Side-chain edits in a minibinder against an actinomycete cupin

The target is a cupin domain-containing protein from Actinomycetes, possibly just one domain of it: MQITRSTLTTVKGPRDWFTGDVWIDAVAAAPPPSRVSANLVHFTPGARTHWHRHPLSQTVFVTEGVGLCQRRGGPVEVIRPGDRVLFEADEEHWHGAAPDRLMVHLAINEGDADHDVVHWLSPVTDEEYAAAPATS

The starting design is a helical minibinder of 72 residues: SEEEAEEEIYESLKAQEDRLSREALRRMVEEIRELFGFIGSFKFLRAALRFAKRQGLEEEAREIEEALRRRR

Here is the predicted structure of the unmutated complex.
Amino acid sequence: MQITRSTLTTVKGPRDWFTGDVWIDAVAAAPPPSRVSANLVHFTPGARTHWHRHPLSQTVFVTEGVGLCQRRGGPVEVIRPGDRVLFEADEEHWHGAAPDRLMVHLAINEGDADHDVVHWLSPVTDEEYAAAPATS
Amino acid sequence: SEEEAEEEIYESLKAQEDRLSREALRRMVEEIRELFGFIGSFKFLRAALRFAKRQGLEEEAREIEEALRRRR
Repeated sequence: MQITRSTLTTVKGPRDWFTGDVWIDAVAAAPPPSRVSANLVHFTPGARTHWHRHPLSQTVFVTEGVGLCQRRGGPVEVIRPGDRVLFEADEEHWHGAAPDRLMVHLAINEGDADHDVVHWLSPVTDEEYAAAPATS
Repeated sequence: SEEEAEEEIYESLKAQEDRLSREALRRMVEEIRELFGFIGSFKFLRAALRFAKRQGLEEEAREIEEALRRRR
């Protein structure tokens, strides 16, 4: 049993993966042979991931604010605290905060046998982002 | 360092001030206090306090100061 107290080691999400300011706190990094990780991710208003995909899956559980997500070829969907989204293996998607609201979610990721977790793609353009439904 | 992270967080909040309405800024500060008062992140609370004071959000600033005192 390992207890890590509530003092978080927050890091800024890199520009190669995010548009706008994003803050990441590690919640879980399961020791080998497990490949499960979990992060608390804080999106400032208007911030979002780039398009990306996972070789296995990602689960996002919203804890605060108002978020947006979209799979490639689908509509932009609004997500709220208590909602959880499963992004399936190789499904291209993005998620982030609404234009005038922050969003915080837990992200649960699984690495494959080669320890690959995520494949980052192009930024979500302002035009793609602006297609979101009204969230106020 | 904690001080460097606090400064970066504050600058990211300040970047919102010309883009968001006053009500949206107030809500952002309140949501930061609620979450980071719960999970005990002094860097987010101190950055939000500085931002609330900059915006003249006096009630929100007092609430953050109280949350910081309780986390000692």

The site is a set of target strands and the loops around them. The strands present Trp23, Leu40, His42 and Val104 among polar residues such as Thr10, Asp21, Asp25 and Glu64, while the loops supply Leu8, Pro45 and the stretch from Pro99 to Leu102. The binder's first helix lies by the target's Asp21, Trp23 and Pro45, its second runs past Arg101, Leu102, Glu64 and Val104, and the start of its third reaches Thr10 and Trp23.

All structures and binding changes here are computed predictions, not laboratory measurements. Each variant is built on the best design so far, which I call the template, and is compared with it. Edited residues always belong to the binder, and the partners they touch to the target.

1. The first variant is Glu34Arg/Lys43Arg/Phe44Leu. Glu34, in the second helix, sits near the like-charged Glu64 of the target. In the third helix, Lys43 hydrogen-bonds to the Leu8 backbone and rests on Thr10, and Phe44 touches Thr10, Trp23 and His42. With these edits introduced, the predicted affinity falls. Arg34 forms a salt bridge with Glu64 and Arg43 shifts to Thr9 and Thr10, but Leu44 keeps only His42. The lost aromatic packing may outweigh the new charge pair, though this variant cannot separate the edits.

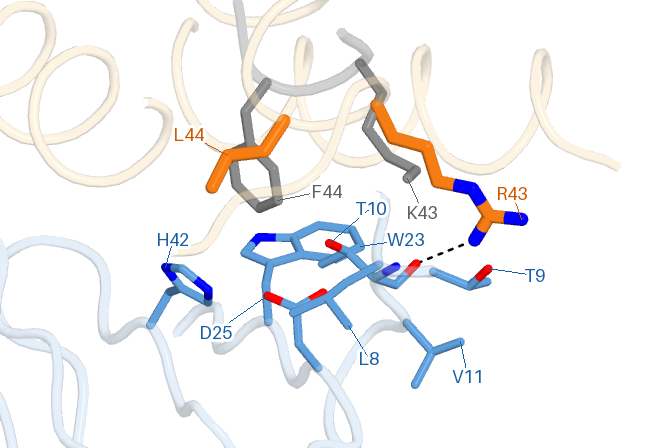
Lys43Arg and Phe44Leu near the target's Leu8, Thr10, Trp23 and His42, with old side chains in gray, new ones in orange and target residues in blue. Here and below, any dashes link polar atoms that lie close in one sampled model; a bond that most other predictions lack is treated as absent in the text.

2. Glu34Gln replaces the acid beside the target's Glu64 with an amide of similar size. Applied to this binder, it is predicted to be detrimental to binding. Gln34 only grazes Glu64. Removing a like-charge pair would ordinarily be expected to help, and the contacts do not explain why it costs something here.

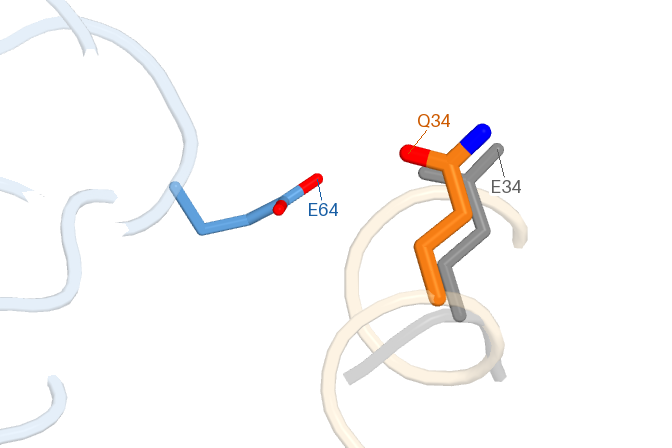
Glu34Gln beside the target's Glu64.

3. Next comes Glu8Gln/Ser12Asn/Phe36Trp. In the first helix, Glu8 lies against the target's Trp23 and Ser12 against Asp21, while Phe36, in the second, just brushes Asp25 and His42. With these edits, the modelled interaction is severely undermined. The binder can no longer be placed reliably, so there are no new contacts to read. Larger side chains at 12 and 36 could crowd the strands, but no single edit can be blamed.

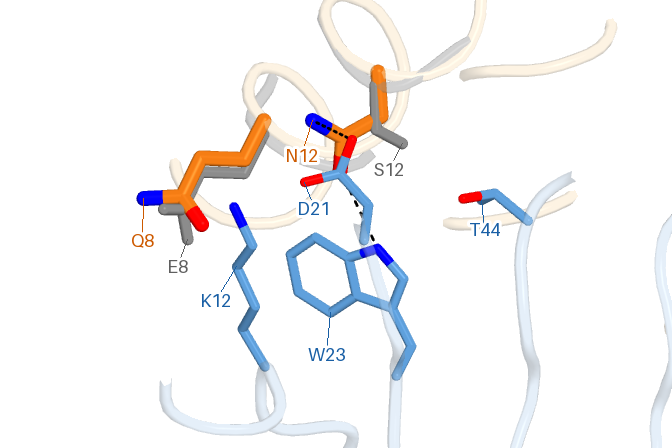
Ser12Asn and Glu8Gln with the target's Lys12, Asp21, Trp23 and Thr44.

4. Ala5Glu/Leu20Ile/Leu35Tyr spans the first two helices. Ala5 skims the target's Trp23, Leu20 in the connecting loop rests on Pro45 and Asp100, and Leu35 touches Val104. Carrying these edits, the binder is predicted to bind better than the template, and this variant takes its place. Glu5 has no consistent partner and Ile20 keeps the leucine's contacts, while Tyr35 covers Leu40 as well as Val104 and hydrogen-bonds to Asp25. Elsewhere, the binder's Glu8 gains a salt bridge with the target's Lys12, while its Ile32 leaves Leu102 and its Lys43 loses the bond to Leu8. A ring covering more hydrophobic surface is a plausible source of the gain, but the credit belongs to the set.

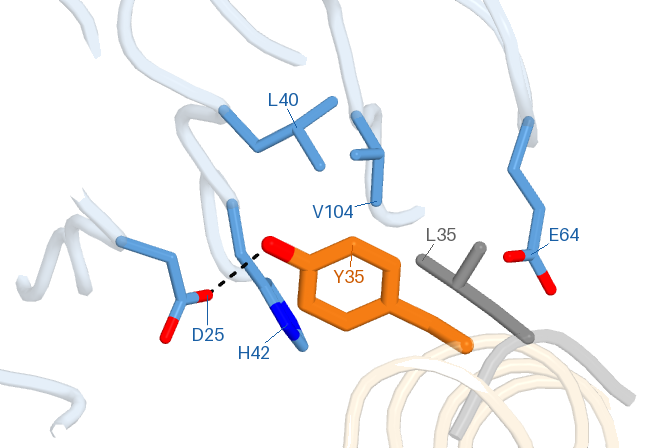
Leu35Tyr among the target's Asp25, Leu40, His42, Glu64 and Val104.

5. Phe44Leu now comes alone, at a position where the template's ring lies against the target's Trp23 and His42. In the prediction, the edit appears detrimental to binding. Leu44 loses Trp23 and scarcely reaches His42, and the binder's Phe36 also comes away from His42. New contacts from the binder's Met28 and Ile32 to Leu102, and from its Ser41 to Thr10, do not compensate. As the first variant suggested, leucine seems to lack the reach and flat face that suit this aromatic patch.

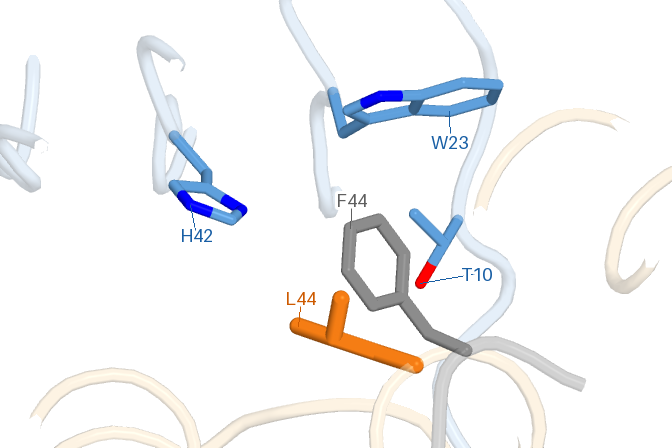
Phe44Leu with the target's Thr10, Trp23 and His42.

6. Tyr35Phe removes the hydroxyl that bonds to the target's Asp25 and keeps the ring that lies over Leu40 and Val104. With Tyr35Phe introduced, the predicted affinity rises, and this becomes the template. Phe35 retains Leu40 and Val104 and adds Thr63 and Glu64. The binder's Ile32 regains Leu102 and its Phe36 reaches Val104, although its Ile39 draws back from Leu8. My reading is that the ring, freed from its tether to Asp25, settles better along with its neighbours. A hydrogen bond must repay the cost of taking its partners out of water, and this one may not.

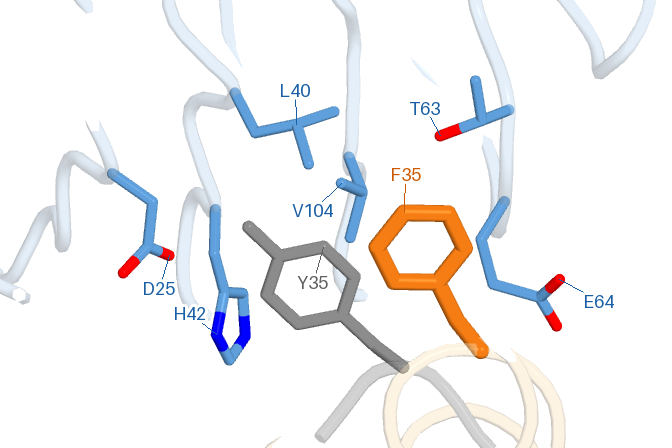
Tyr35Phe among the target's Asp25, Leu40, Thr63, Glu64 and Val104.

7. In Ser12Ala/Phe35Tyr/Phe42Pro, the outgoing Ser12 hydrogen-bonds to the target's Asp21, and Phe35 spans Leu40, Thr63, Glu64 and Val104. Phe42, at the start of the third helix, has no regular partner. Together, the edits are predicted to be detrimental to binding. Ala12 touches Asp21 and Trp23 without the hydrogen bond, and Pro42 stays out of the interface. Tyr35 returns to Asp25 and gives up Thr63 and Glu64, while the binder's Phe36 loses Val104. This agrees with the preference for phenylalanine just seen, though the other edits may contribute.

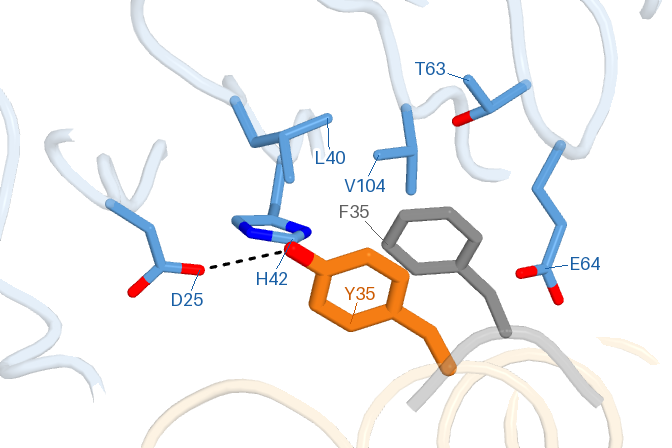
Phe35Tyr among the target's Asp25, Leu40, Thr63, Glu64 and Val104.

8. Ser12Ala alone takes away the hydroxyl that bonds to the target's Asp21. Due to this edit, the modelled interaction is undermined. Ala12 again touches Asp21 and Trp23, and farther off the binder's Phe35 loses Thr63 and its Phe36 loses Val104. New contacts from the binder's Glu8 to Lys12 and its Lys43 to the Thr10 backbone do not make up the difference. This hydrogen bond seems worth having, perhaps because it helps set the position of the first helix.

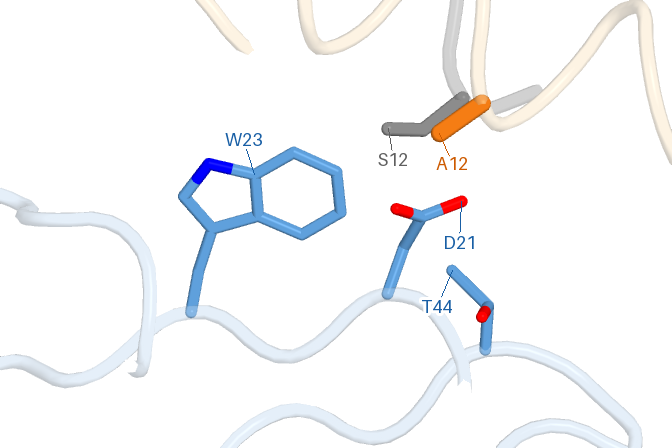
Ser12Ala with the target's Asp21, Trp23 and Thr44.

9. Gln16Ile changes a residue late in the first helix that leans on the target's Pro45. Carrying it, the binder is predicted to bind far worse than the template. Ile16 still touches Pro45, and the binder's Met28 gains Leu102 while its Phe36 loses Val104. These modest shifts do not account for so large a drop. Possibly a stiff, beta-branched side chain fits against this loop less well than a flexible polar one.

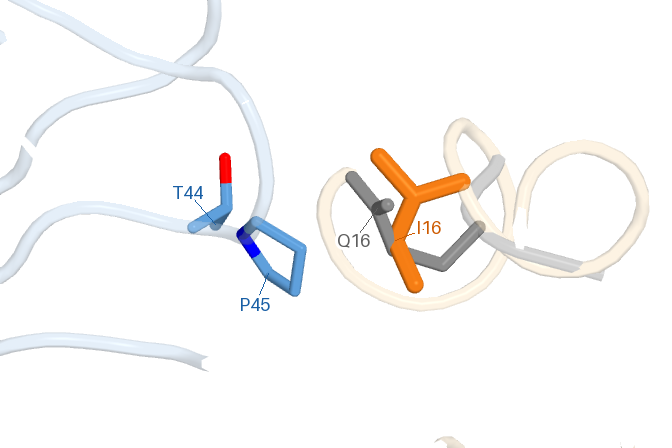
Gln16Ile beside the target's Thr44 and Pro45.

10. Ile39Thr puts a smaller, polar side chain at the end of the second helix, where Ile39 only skirts the target's Ser6, Leu8 and Leu40. The edit appears strongly detrimental to predicted binding. Thr39 does settle against Leu8, but the binder's Phe35 loses Thr63 and Glu64, and its Phe36 loses Val104. I suspect the isoleucine's hydrophobic bulk supports these nearby rings, which would make it more important than its own light contacts suggest.

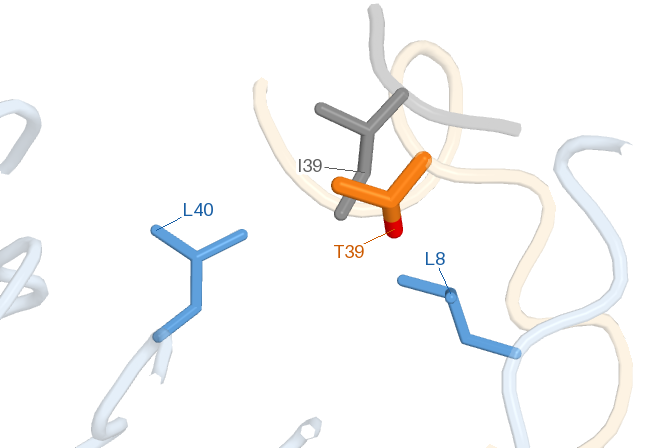
Ile39Thr with the target's Leu8 and Leu40.

11. Arg19Tyr/Arg27Gln/Glu31Gln removes three charges. Arg19, in the loop, hydrogen-bonds to the backbone of the target's Pro45. In the second helix, Arg27 lies against Arg101 despite their like charge, and Glu31 forms a salt bridge with Arg101 while touching Glu64 and Leu102. With these edits introduced, the predicted affinity falls sharply, and no dependable binding arrangement emerges. Giving up the salt bridge and the backbone hydrogen bond may cost more than easing the like-charge pairs returns.

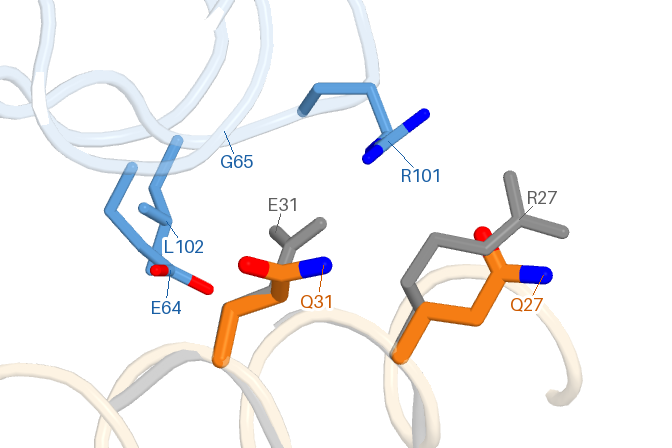
Glu31Gln and Arg27Gln laid onto the earlier design's pose, near the target's Glu64, Arg101 and Leu102.

12. Arg33Ala shortens a second-helix residue that has no lasting contact with the target. Applied to this binder, it is predicted to be detrimental to binding. Ala33 touches nothing on the target either, while the binder's Met28 gains Leu102 and its Ser41 bonds to Thr10. The contacts offer no explanation, and an effect on the binder's own fold or charge is only a guess.

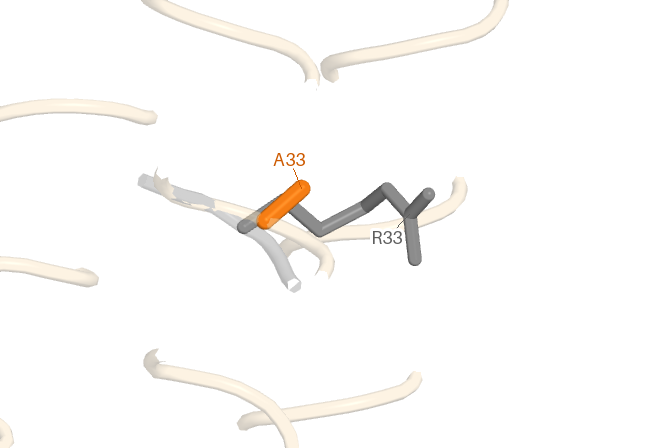
Arg33Ala, with no target residue close enough to be drawn.

13. Gln16Arg/Glu31Arg/Phe44Pro involves all three helices. Gln16 rests on the target's Pro45, Glu31 pairs with Arg101, and Phe44 covers Thr10, Trp23 and His42. With these edits, the modelled interaction is badly undermined, and the binder's placement becomes uncertain. Arg31 would bring a positive charge up to Arg101, and Pro44 would remove a ring that already seems useful. Either could be enough, and Arg16 cannot be cleared.

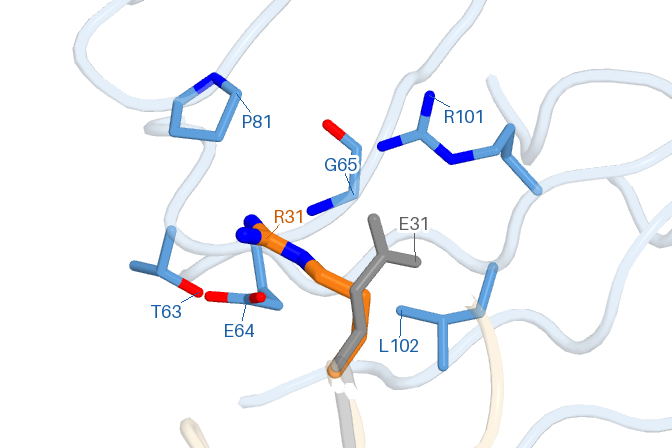
Glu31Arg laid onto the earlier design's pose, near the target's Glu64, Arg101 and Leu102.

14. Ser41Ala falls in the loop between the second and third helices, where Ser41 has no stable target partner in the template. Carrying this edit, the binder is predicted to bind better, and the variant becomes the template. Ala41 lightly touches the target's Leu8, and the binder's Lys43 gains a hydrogen bond to Thr10. A methyl group may suit the neighbourhood of Leu8 better than a hydroxyl, or the loop may now present Lys43 more favorably.

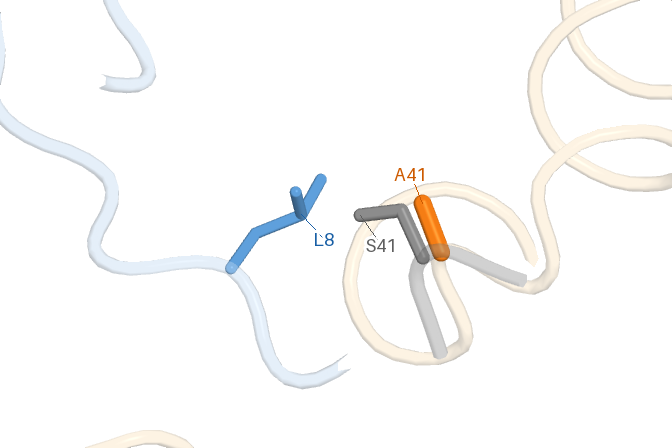
Ser41Ala beside the target's Leu8.

15. In Glu8Arg/Glu31Lys/Ala41Ile, the outgoing Glu8 lies on the target's Trp23, Glu31 pairs with Arg101, and Ala41 grazes Leu8. The combination appears highly detrimental to predicted binding, leaving no trustworthy model of the complex. Lys31 would face Arg101, Arg8 could approach the target's Lys12, and Ile41 might crowd the loop. Every variant that removes the acid at 31 has dropped steeply, although each also carries other edits.

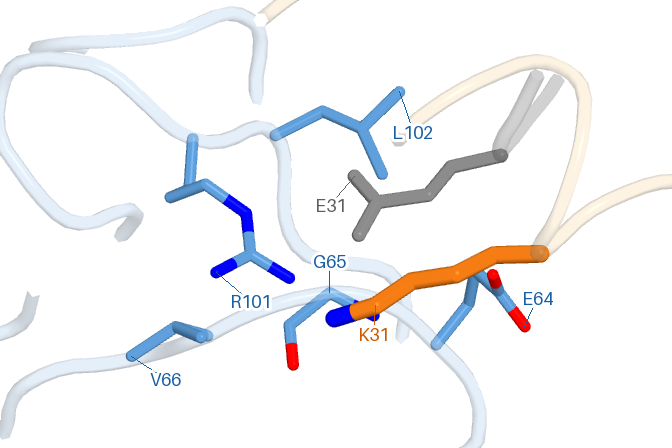
Glu31Lys laid onto the earlier design's pose, near the target's Glu64, Arg101 and Leu102.

16. Next is Ala24Val/Phe35Val/Lys43Glu. Ala24, early in the second helix, just reaches the target's Asp100. Phe35 fills the patch around Leu40 and Val104, and Lys43 hydrogen-bonds to Thr10 and the Leu8 backbone. With these edits introduced, the predicted affinity falls steeply, and the binder has no well-defined position on the target. Valine is probably too short to stand in for the ring, and glutamate cannot donate hydrogen bonds as lysine does, but their shares of the loss are unknown.

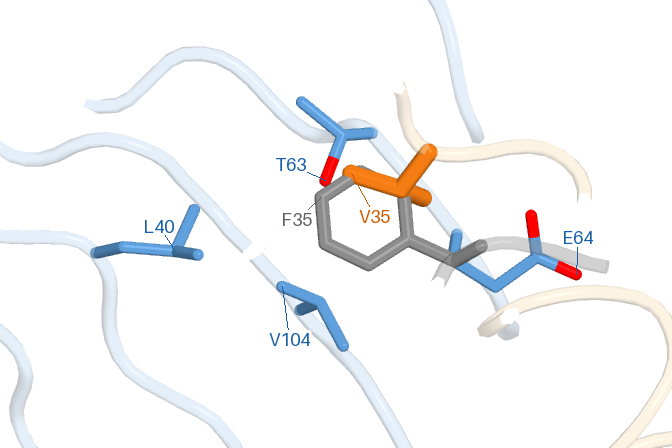
Phe35Val laid onto the earlier design's pose, with the target's Leu40, Thr63, Glu64 and Val104.

17. Ile9Phe enlarges a first-helix side chain that sits against the target's Trp23. Applied to this binder, it is predicted to be very detrimental to binding. Phe9 keeps Trp23 and extends to His42, but the binder's Phe44 loses His42 and its Lys43 no longer lies snugly on Thr10. The new ring seems to compete for space that Phe44 already uses, disturbing the start of the third helix.

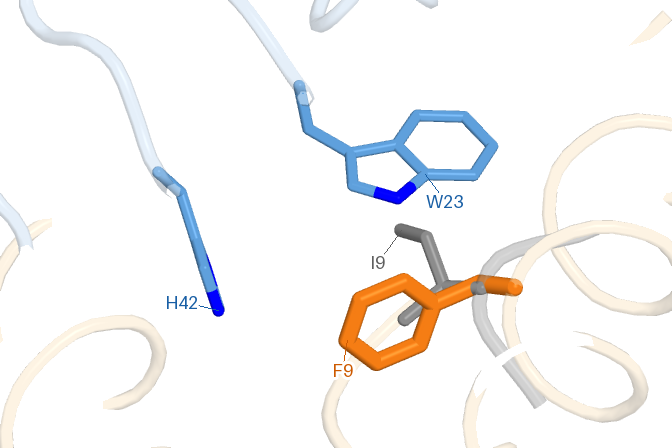
Ile9Phe with the target's Trp23 and His42.

18. Glu34Tyr substitutes an aromatic ring for the acid near the target's Glu64. Due to this edit, the modelled interaction is greatly undermined. Tyr34 hardly meets Glu64, and the binder's Lys43 loses both its hydrogen bond and its packing with Thr10. The local contacts do not explain that distant change. With glutamine also unfavorable, and arginine no rescue for its own variant, glutamate may serve this position in some way other than direct contact.

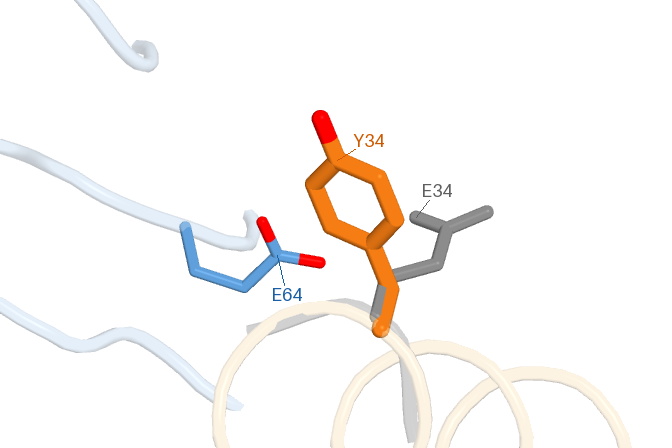
Glu34Tyr beside the target's Glu64.

The best design overall is variant 14, which differs from the start by Ala5Glu/Leu20Ile/Leu35Phe/Ser41Ala. It is predicted to bind far better than the starting design, and its interface is modelled with confidence.

Its sequence is: SEEEEEEEIYESLKAQEDRISREALRRMVEEIREFFGFIGAFKFLRAALRFAKRQGLEEEAREIEEALRRRR

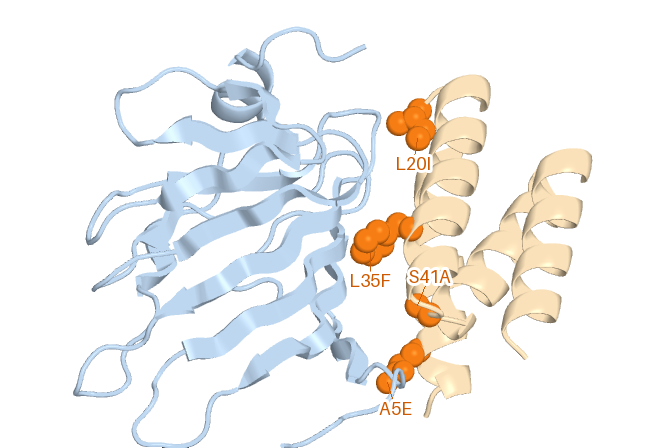
The final complex, with the target in pale blue, the binder in pale orange and the side chains that differ from the start as orange spheres.

For this target, the predictions favor well-fitted aromatic packing on the strands. Binder position 35 does better with phenylalanine than with tyrosine over the target's Leu40, Thr63, Glu64 and Val104, and position 44 does better with phenylalanine than with leucine over Thr10, Trp23 and His42. Around these rings, the favored binder keeps Phe36 on His42 and Val104, Ile32 on Leu102, a compact isoleucine at 9 against Trp23, a hydrophobic isoleucine at 39, and alanine at 41 beside Leu8.

At the polar edges, the predictions favor serine at 12 for the target's Asp21 and glutamine at 16 against Pro45. Glu31 paired with the target's Arg101, Arg19 bonded to the Pro45 backbone, and Lys43 bonded to Leu8 and Thr10 also look worth keeping, though these are only ever changed in combination. The predictions argue against a ring at 9, isoleucine at 16, threonine at 39 and, less directly, a positive charge at 31. They also caution against replacing Arg33 because it seems idle or Glu34 because it seems repelled, since every single edit at those positions lowers the computed binding.